The target is an anti-sigma factor antagonist from Streptosporangiales.

Target sequence: MPSLTLAHQHLSGVTVVAVTGEMDATNRADLEAYLKEARAAPAERLVFDLSGVPFMDSSGLHVLLKCATDCLKAGGVVHLAGVQPLPARLFEITGVVAHLPVHERVEDAIAAALDSSERSS

Starting binder: NEKEAAKELERLTKKYFRLERIWNEQGPRGVSEKDYKRTIREFKRKFGKLIADFFKESLNAPN

Modelled complex:
């Protein structure tokens, strides 16, 4: 029985969403609903902690992209962290890495999210 | 458009991984190395365009 677990924290003006489990068509609706509830504002500093995601298919990717582009469209920033090998391959072949910064550690993503906004203002 | 983009992403991903599995399991016996490399390059170009359009369309989203 696959389980998808999501949690979020608001840290110093950054919303960190941690996903644990597979991101695919079987749990797309649950993922979408949770992401809508985890968002603090349309324009925010958003970090996805994907260190708990061993697998992602096109459905999971689409949900992630929708959430990320909605944030960017509103004027926010989006960073990814802890991407495991299989999701990393999907990001590489699709070219997502050219549009969303990927960090090895969540702490680095949080720092980058704070820096990209504060440095610009 | 968003639903069409999602369907296209799914279609390309399935084709990409199917080809990759054939290559990993059969190598040149399943598909020539030249055709494999050419097709992979074509997939990456199509993915790149699809993803770039997805991000660009956020600036011109309908009502």
């Amino acid at each position: 029985m696959p389980s998808l677990t999501l949690a979020h924290q608001h840290l110093s003006g950054v919303t960190v969403v941690a996903v644990t489990g597979e991101m695919d068509a079987t749990n797309r609706a649950d993922l979408e609903a949770y992401l809508k509830e985890a968002r603090a504002a349309p324009a925010e500093r958003l970090v996805f902690d994907l260190s708990g995601v061993p697998f992602m298919d096109s459905s999971g990717l689409h949900v992630l992209l929708k959430c990320a582009t909605d944030c960017l469209k509103a004027g926010g920033v989006v960073h990814l962290a802890g991407v495991q090998p299989l999701p990393a391959r999907l990001f590489e072949i699709t070219g997502v890495v050219a549009h969303l910064p990927v960090h090895e550690r969540v702490e680095d993503a949080i720092a980058a999210a704070l820096d990209s906004s504060e440095r610009s203002s | 458009n968003e639903k069409e983009a999602a369907k296209e992403l799914e279609r390309l991903t399935k084709k990409y991984f199917r080809l990759e599995r054939i290559w990993n399991e059969q190598g040149p016996r399943g598909v020539s190395e030249k055709d494999y490399k050419r097709t992979i390059r074509e997939f990456k170009r199509k993915f790149g365009k699809l993803i770039a359009d997805f991000f660009k369309e956020s600036l011109n989203a309908p009502n």

Every structure and every shift in binding described here is a computed prediction, not a measurement.

## I51V

Each candidate is built on the best design so far, called the parent, which for now is the starting binder. Can I51V trim the binder's Ile51, which rests against target Thr94 and Val96 from helix 2?

Predicted affinity is lower, so the parent stays. The candidate has no reliably modelled position on the target, but losing a methyl group may loosen the packing.

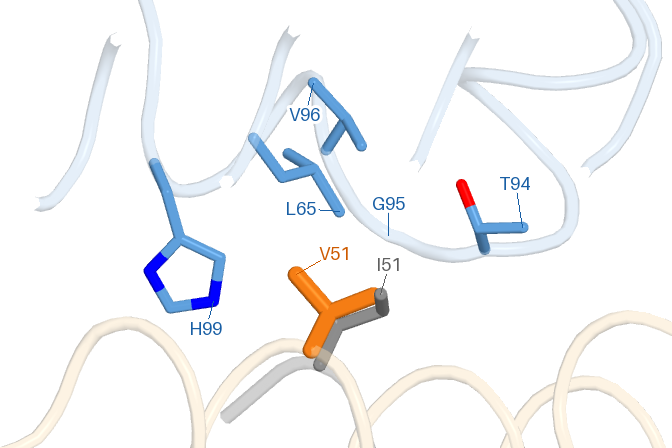
I51V, with the old side chain in gray, the new one in orange and target residues, including Thr94 and Val96, in blue. Here and below, any dashes link polar atoms that lie close in one sampled model; the discussion ignores those that don't recur across predictions.

## E20F + F47Y

On binder helix 1, Glu20 forms a salt bridge with target Arg89, while Phe47 on helix 2 covers target Ile93 and Thr94. What does E20F + F47Y do?

The predicted effect is negative, and the binding geometry is uncertain. Either the lost charge pair or the added hydroxyl could be responsible.

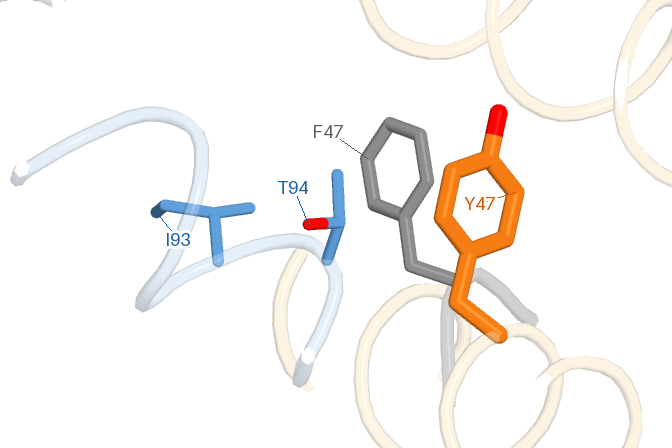
F47Y beside target Ile93 and Thr94.

## F55R

The binder's Phe55, on helix 2, nestles among target Leu65, Thr69, Leu72, His99 and Leu100. How does this pocket take F55R?

The candidate has lower predicted affinity and no dependable pose. A charged group is probably costly to bury among those leucines.

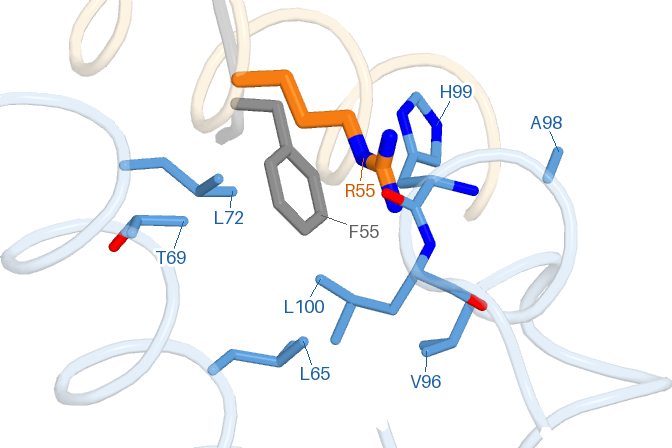
F55R laid onto the parent's pose, near target Leu65, Leu72 and Leu100.

## A61M

Ala61, in the binder's terminal loop, only grazes target Lys73. What if A61M extends its reach?

Predicted affinity comes out lower. The complex is too uncertain for its contacts to explain why.

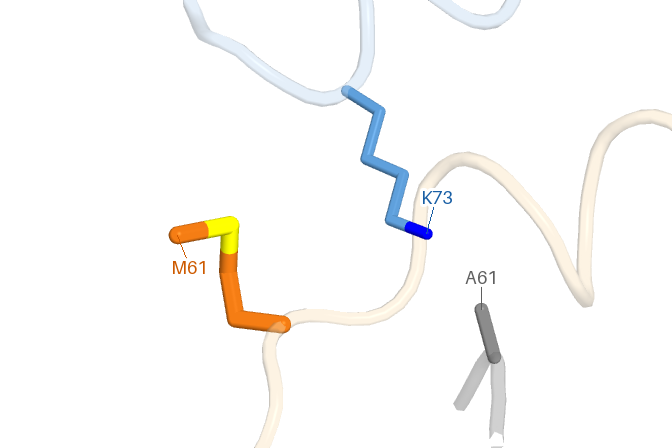
A61M overlaid on the parent's pose, beside target Lys73.

## Y16I + F55L

Tyr16, on binder helix 1, hydrogen-bonds to target Arg89 and leans on Ile93, while binder Phe55 occupies the leucine-lined pocket. Can both rings become aliphatic, as in Y16I + F55L?

Together they have a negative predicted effect, and no clear pose emerges. Leucine may underfill the pocket, though neither change is tested alone.

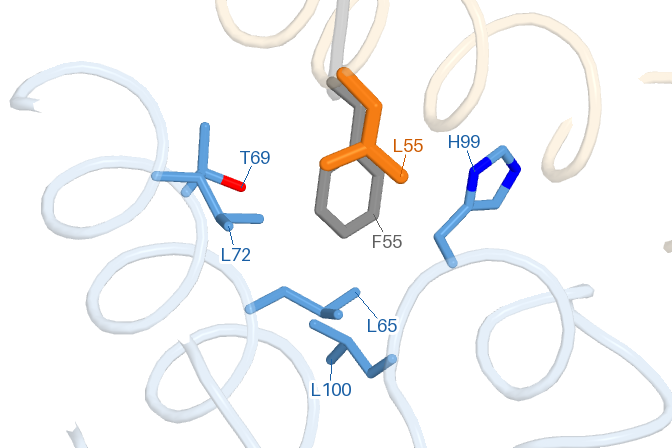
F55L among target Leu65, Thr69, Leu72, His99 and Leu100.

## Y16L

What about Y16L, which replaces the same binder tyrosine next to target Arg89 and Ile93?

Predicted affinity is much higher, and this candidate becomes the parent. Leu16 gives up the hydrogen bond but still meets target Ile93. Binder Phe17 shifts from Ile93 to the target's Phe55 and Asp57, binder Leu9 gains target His62, and binder Ile51 loses target Val96. Leucine's compact, nonpolar shape may let helix 1 settle more comfortably.

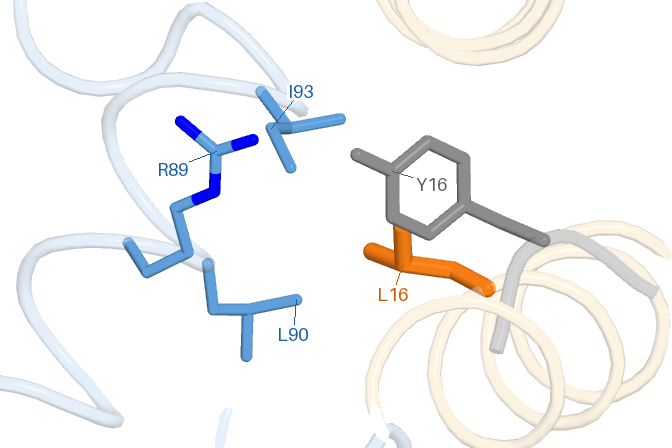
Y16L near target Arg89, Leu90 and Ile93.

## E20D + F47Q

Binder Glu20 pairs with target Arg89, and binder Phe47 lies over target Ile93 and Thr94. How does E20D + F47Q fare, with a shorter acid and an amide in their places?

The predicted effect is strongly negative, with no trustworthy pose. Aspartate may fall short of the arginine, or glutamine may be a poor substitute for a hydrophobic ring.

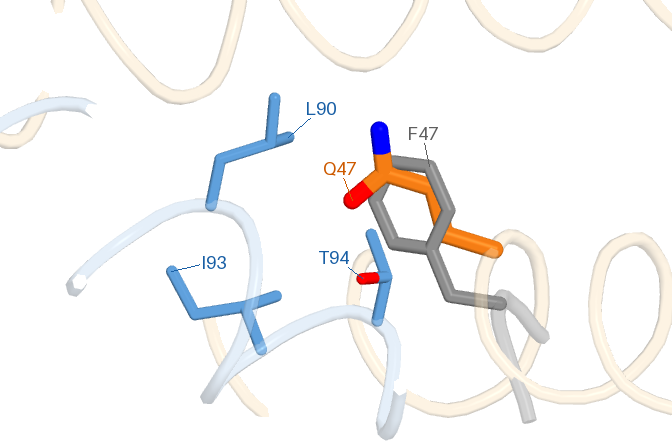
F47Q near target Leu90, Ile93 and Thr94.

## E10I + I51T

Glu10, on binder helix 1, just brushes target Ser58, and binder Ile51 sits against target Thr94. What follows from E10I + I51T?

Predicted affinity is far lower. Ile10 does pack against target Ser58, and Thr51 hydrogen-bonds to the Thr94 backbone, but binder Leu9 loses target His62. The new contacts may not repay the loss of an acid at one site or nonpolar bulk at the other.

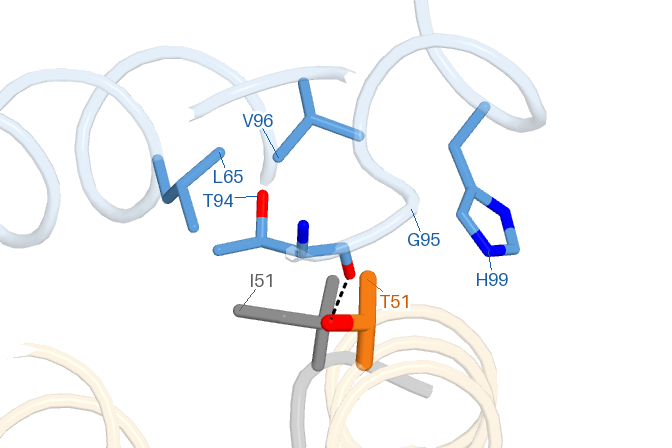
I51T with target Thr94, Gly95 and Val96 nearby.

## T13V + F54Y

Thr13, on binder helix 1, touches target Ser58, while Phe54 on helix 2 spans target His62, Leu65, Lys66 and Thr69. What happens when T13V + F54Y removes a hydroxyl from one and adds one to the other?

The predicted effect is positive, and both changes carry forward. Val13 keeps target Ser58 and adds Leu90. Tyr54 hydrogen-bonds to target His62 and packs against it and Leu65, while binder Ile51 regains target Val96. Better nonpolar packing, the new hydrogen bond or both could account for the gain.

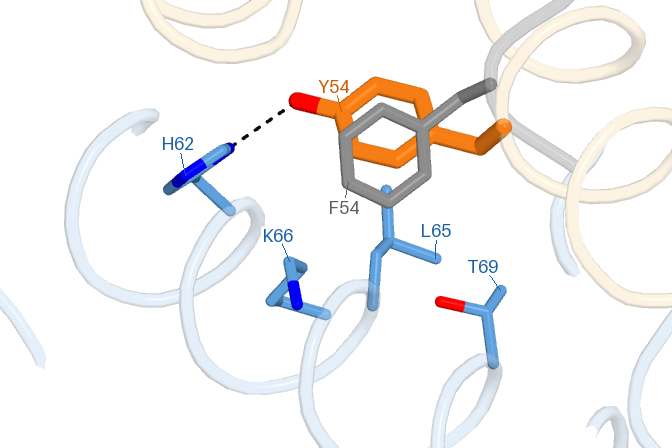
F54Y beside target His62, Leu65, Lys66 and Thr69.

## Y54H

Can histidine, through Y54H, take over binder Tyr54's contacts with target His62 and Leu65?

Predicted affinity ends up much lower, and the binder's placement is unclear. The smaller, more polar ring probably covers Leu65 less well than tyrosine or phenylalanine.

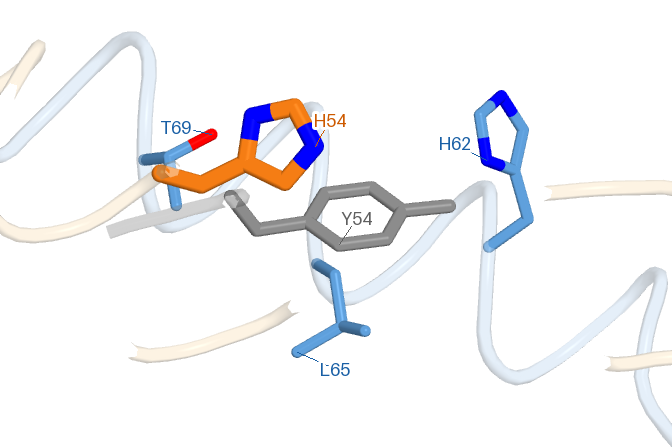
Y54H placed on the parent's pose, with target His62, Leu65 and Thr69.

## E10K

Binder Glu10 makes only glancing contact with target Ser58. Does reversing its charge with E10K matter?

It does: the predicted effect is large and negative. No reliable pose is available to explain it, although a charge reversal could disturb electrostatics within the binder or across the interface.

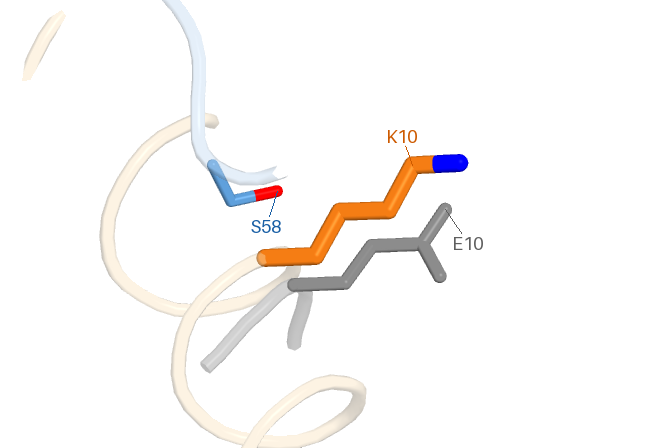
E10K next to target Ser58.

## V13N + K44N

Binder Val13 meets target Ser58 and Leu90, and Lys44 on binder helix 2 lies against target Ile93. How do the asparagines of V13N + K44N compare?

This candidate's predicted affinity is far lower, and its pose is unresolved. Asparagine offers little nonpolar surface and tends to destabilize helices, which could hurt at either site.

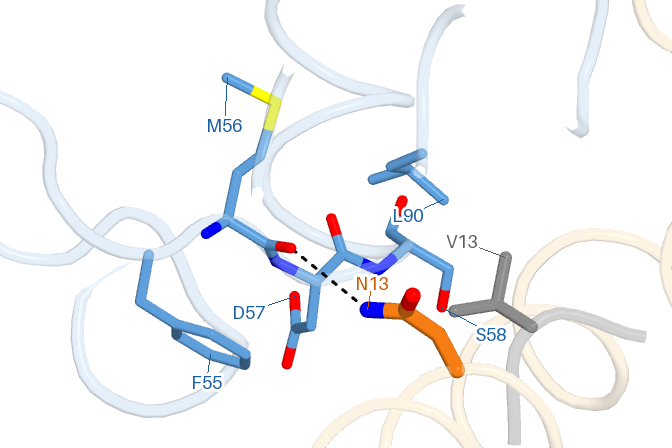
V13N near target Phe55, Ser58 and Leu90.

## E10D + K44R

What if the charges are preserved, with E10D + K44R altering binder Glu10 near target Ser58 and binder Lys44 on target Ile93?

Predicted affinity is essentially unchanged, so the parent stays. Asp10 packs against target Ser58 and hydrogen-bonds to it. Arg44 forms a salt bridge with target Glu92 but also approaches the positively charged Arg89, so gains and costs may cancel.

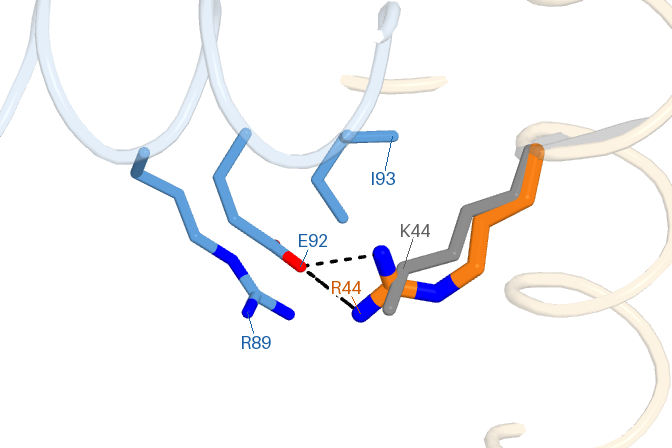
K44R with target Arg89, Glu92 and Ile93.

## K44R

And what does K44R do alone, replacing the binder lysine that rests on target Ile93?

Its predicted effect is sharply negative, with no well-defined pose. This suggests that Asp10 offsets a cost of arginine in the previous candidate, perhaps through its bond to target Ser58.

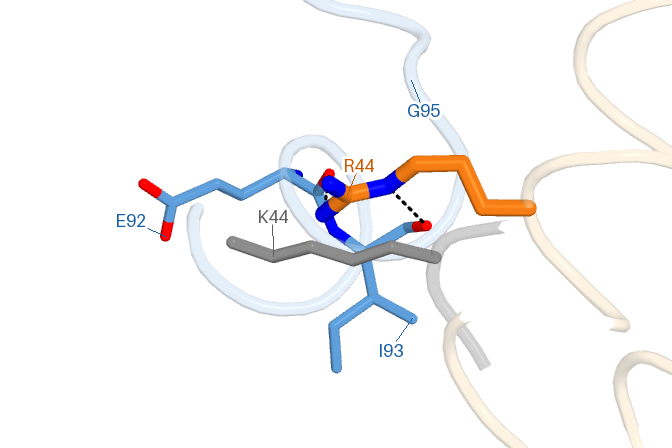
K44R near target Glu92, Ile93 and Gly95.

## F17Y

Phe17, on binder helix 1, contacts the target's Phe55, Asp57 and Leu90. Does the extra hydroxyl of F17Y make a difference?

The predicted effect is about neutral, and the change is not kept. Tyr17 still packs against target Phe55 and Leu90 and hydrogen-bonds to the Met56 backbone. That bond may only repay the cost of taking the hydroxyl out of water.

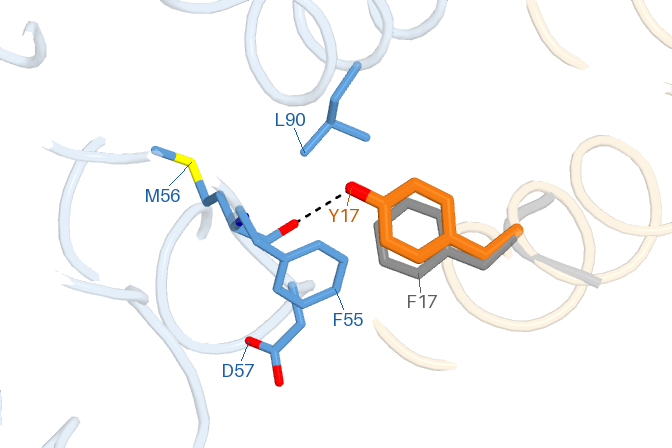
F17Y beside target Phe55, Met56, Asp57 and Leu90.

## A5F

Ala5, early in binder helix 1, has no lasting contact with the target. What comes of putting a ring there with A5F?

Predicted affinity is higher, and the change is kept. Phe5 lies against target His62 and Leu65, probably covering surface that alanine cannot reach. Binder Leu9 gains target Ser58, and binder Tyr54 and Leu59 gain target Thr69. In exchange, Tyr54 loses its hydrogen bond to target His62, while binder Phe17 and Ile51 lose target Leu90 and Val96, respectively.

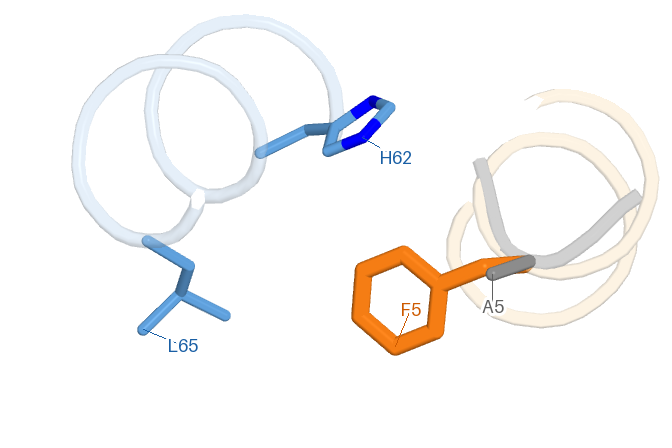
A5F next to target His62 and Leu65.

## What this target wants

The best design combines A5F + T13V + Y16L + F54Y, and its predicted affinity is much higher than the starting binder's, with a confidently modelled interface.

Final binder: NEKEFAKELERLVKKLFRLERIWNEQGPRGVSEKDYKRTIREFKRKFGKLIADYFKESLNAPN

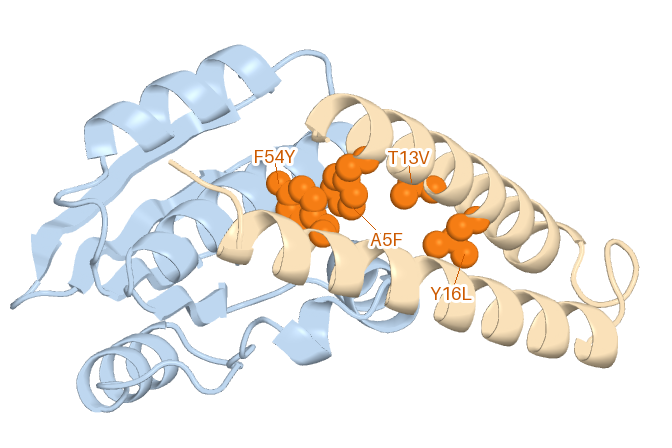
The final complex, with the target in pale blue, the binder in pale orange and side chains that differ from the start as orange spheres.

The predictions favor a largely nonpolar face spread over both binder helices. On helix 1, that means an aromatic ring at position 5 for target His62 and Leu65, and compact aliphatic side chains at 9, 13 and 16 for target Leu61, Ser58 and Ile93, respectively. Position 17 accepts phenylalanine or tyrosine against the target's Phe55.

On helix 2, they favor Phe47 and Ile51 over the target's Ile93 and Thr94 patch, a large aromatic residue at 54, and Phe55 in the leucine-lined pocket. Binder Glu20 and Lys44 add salt bridges to target Arg89 and Glu92, and position 10 appears to prefer an acid.

The predictions argue against charged or smaller polar residues at the packing positions, although several of these appear only in paired changes. They also disfavor lysine at binder position 10, arginine alone at 44, valine at 51 and methionine at 61. On this surface, well-fitted nonpolar side chains look like a better guide to predicted affinity than extra hydrogen bonds.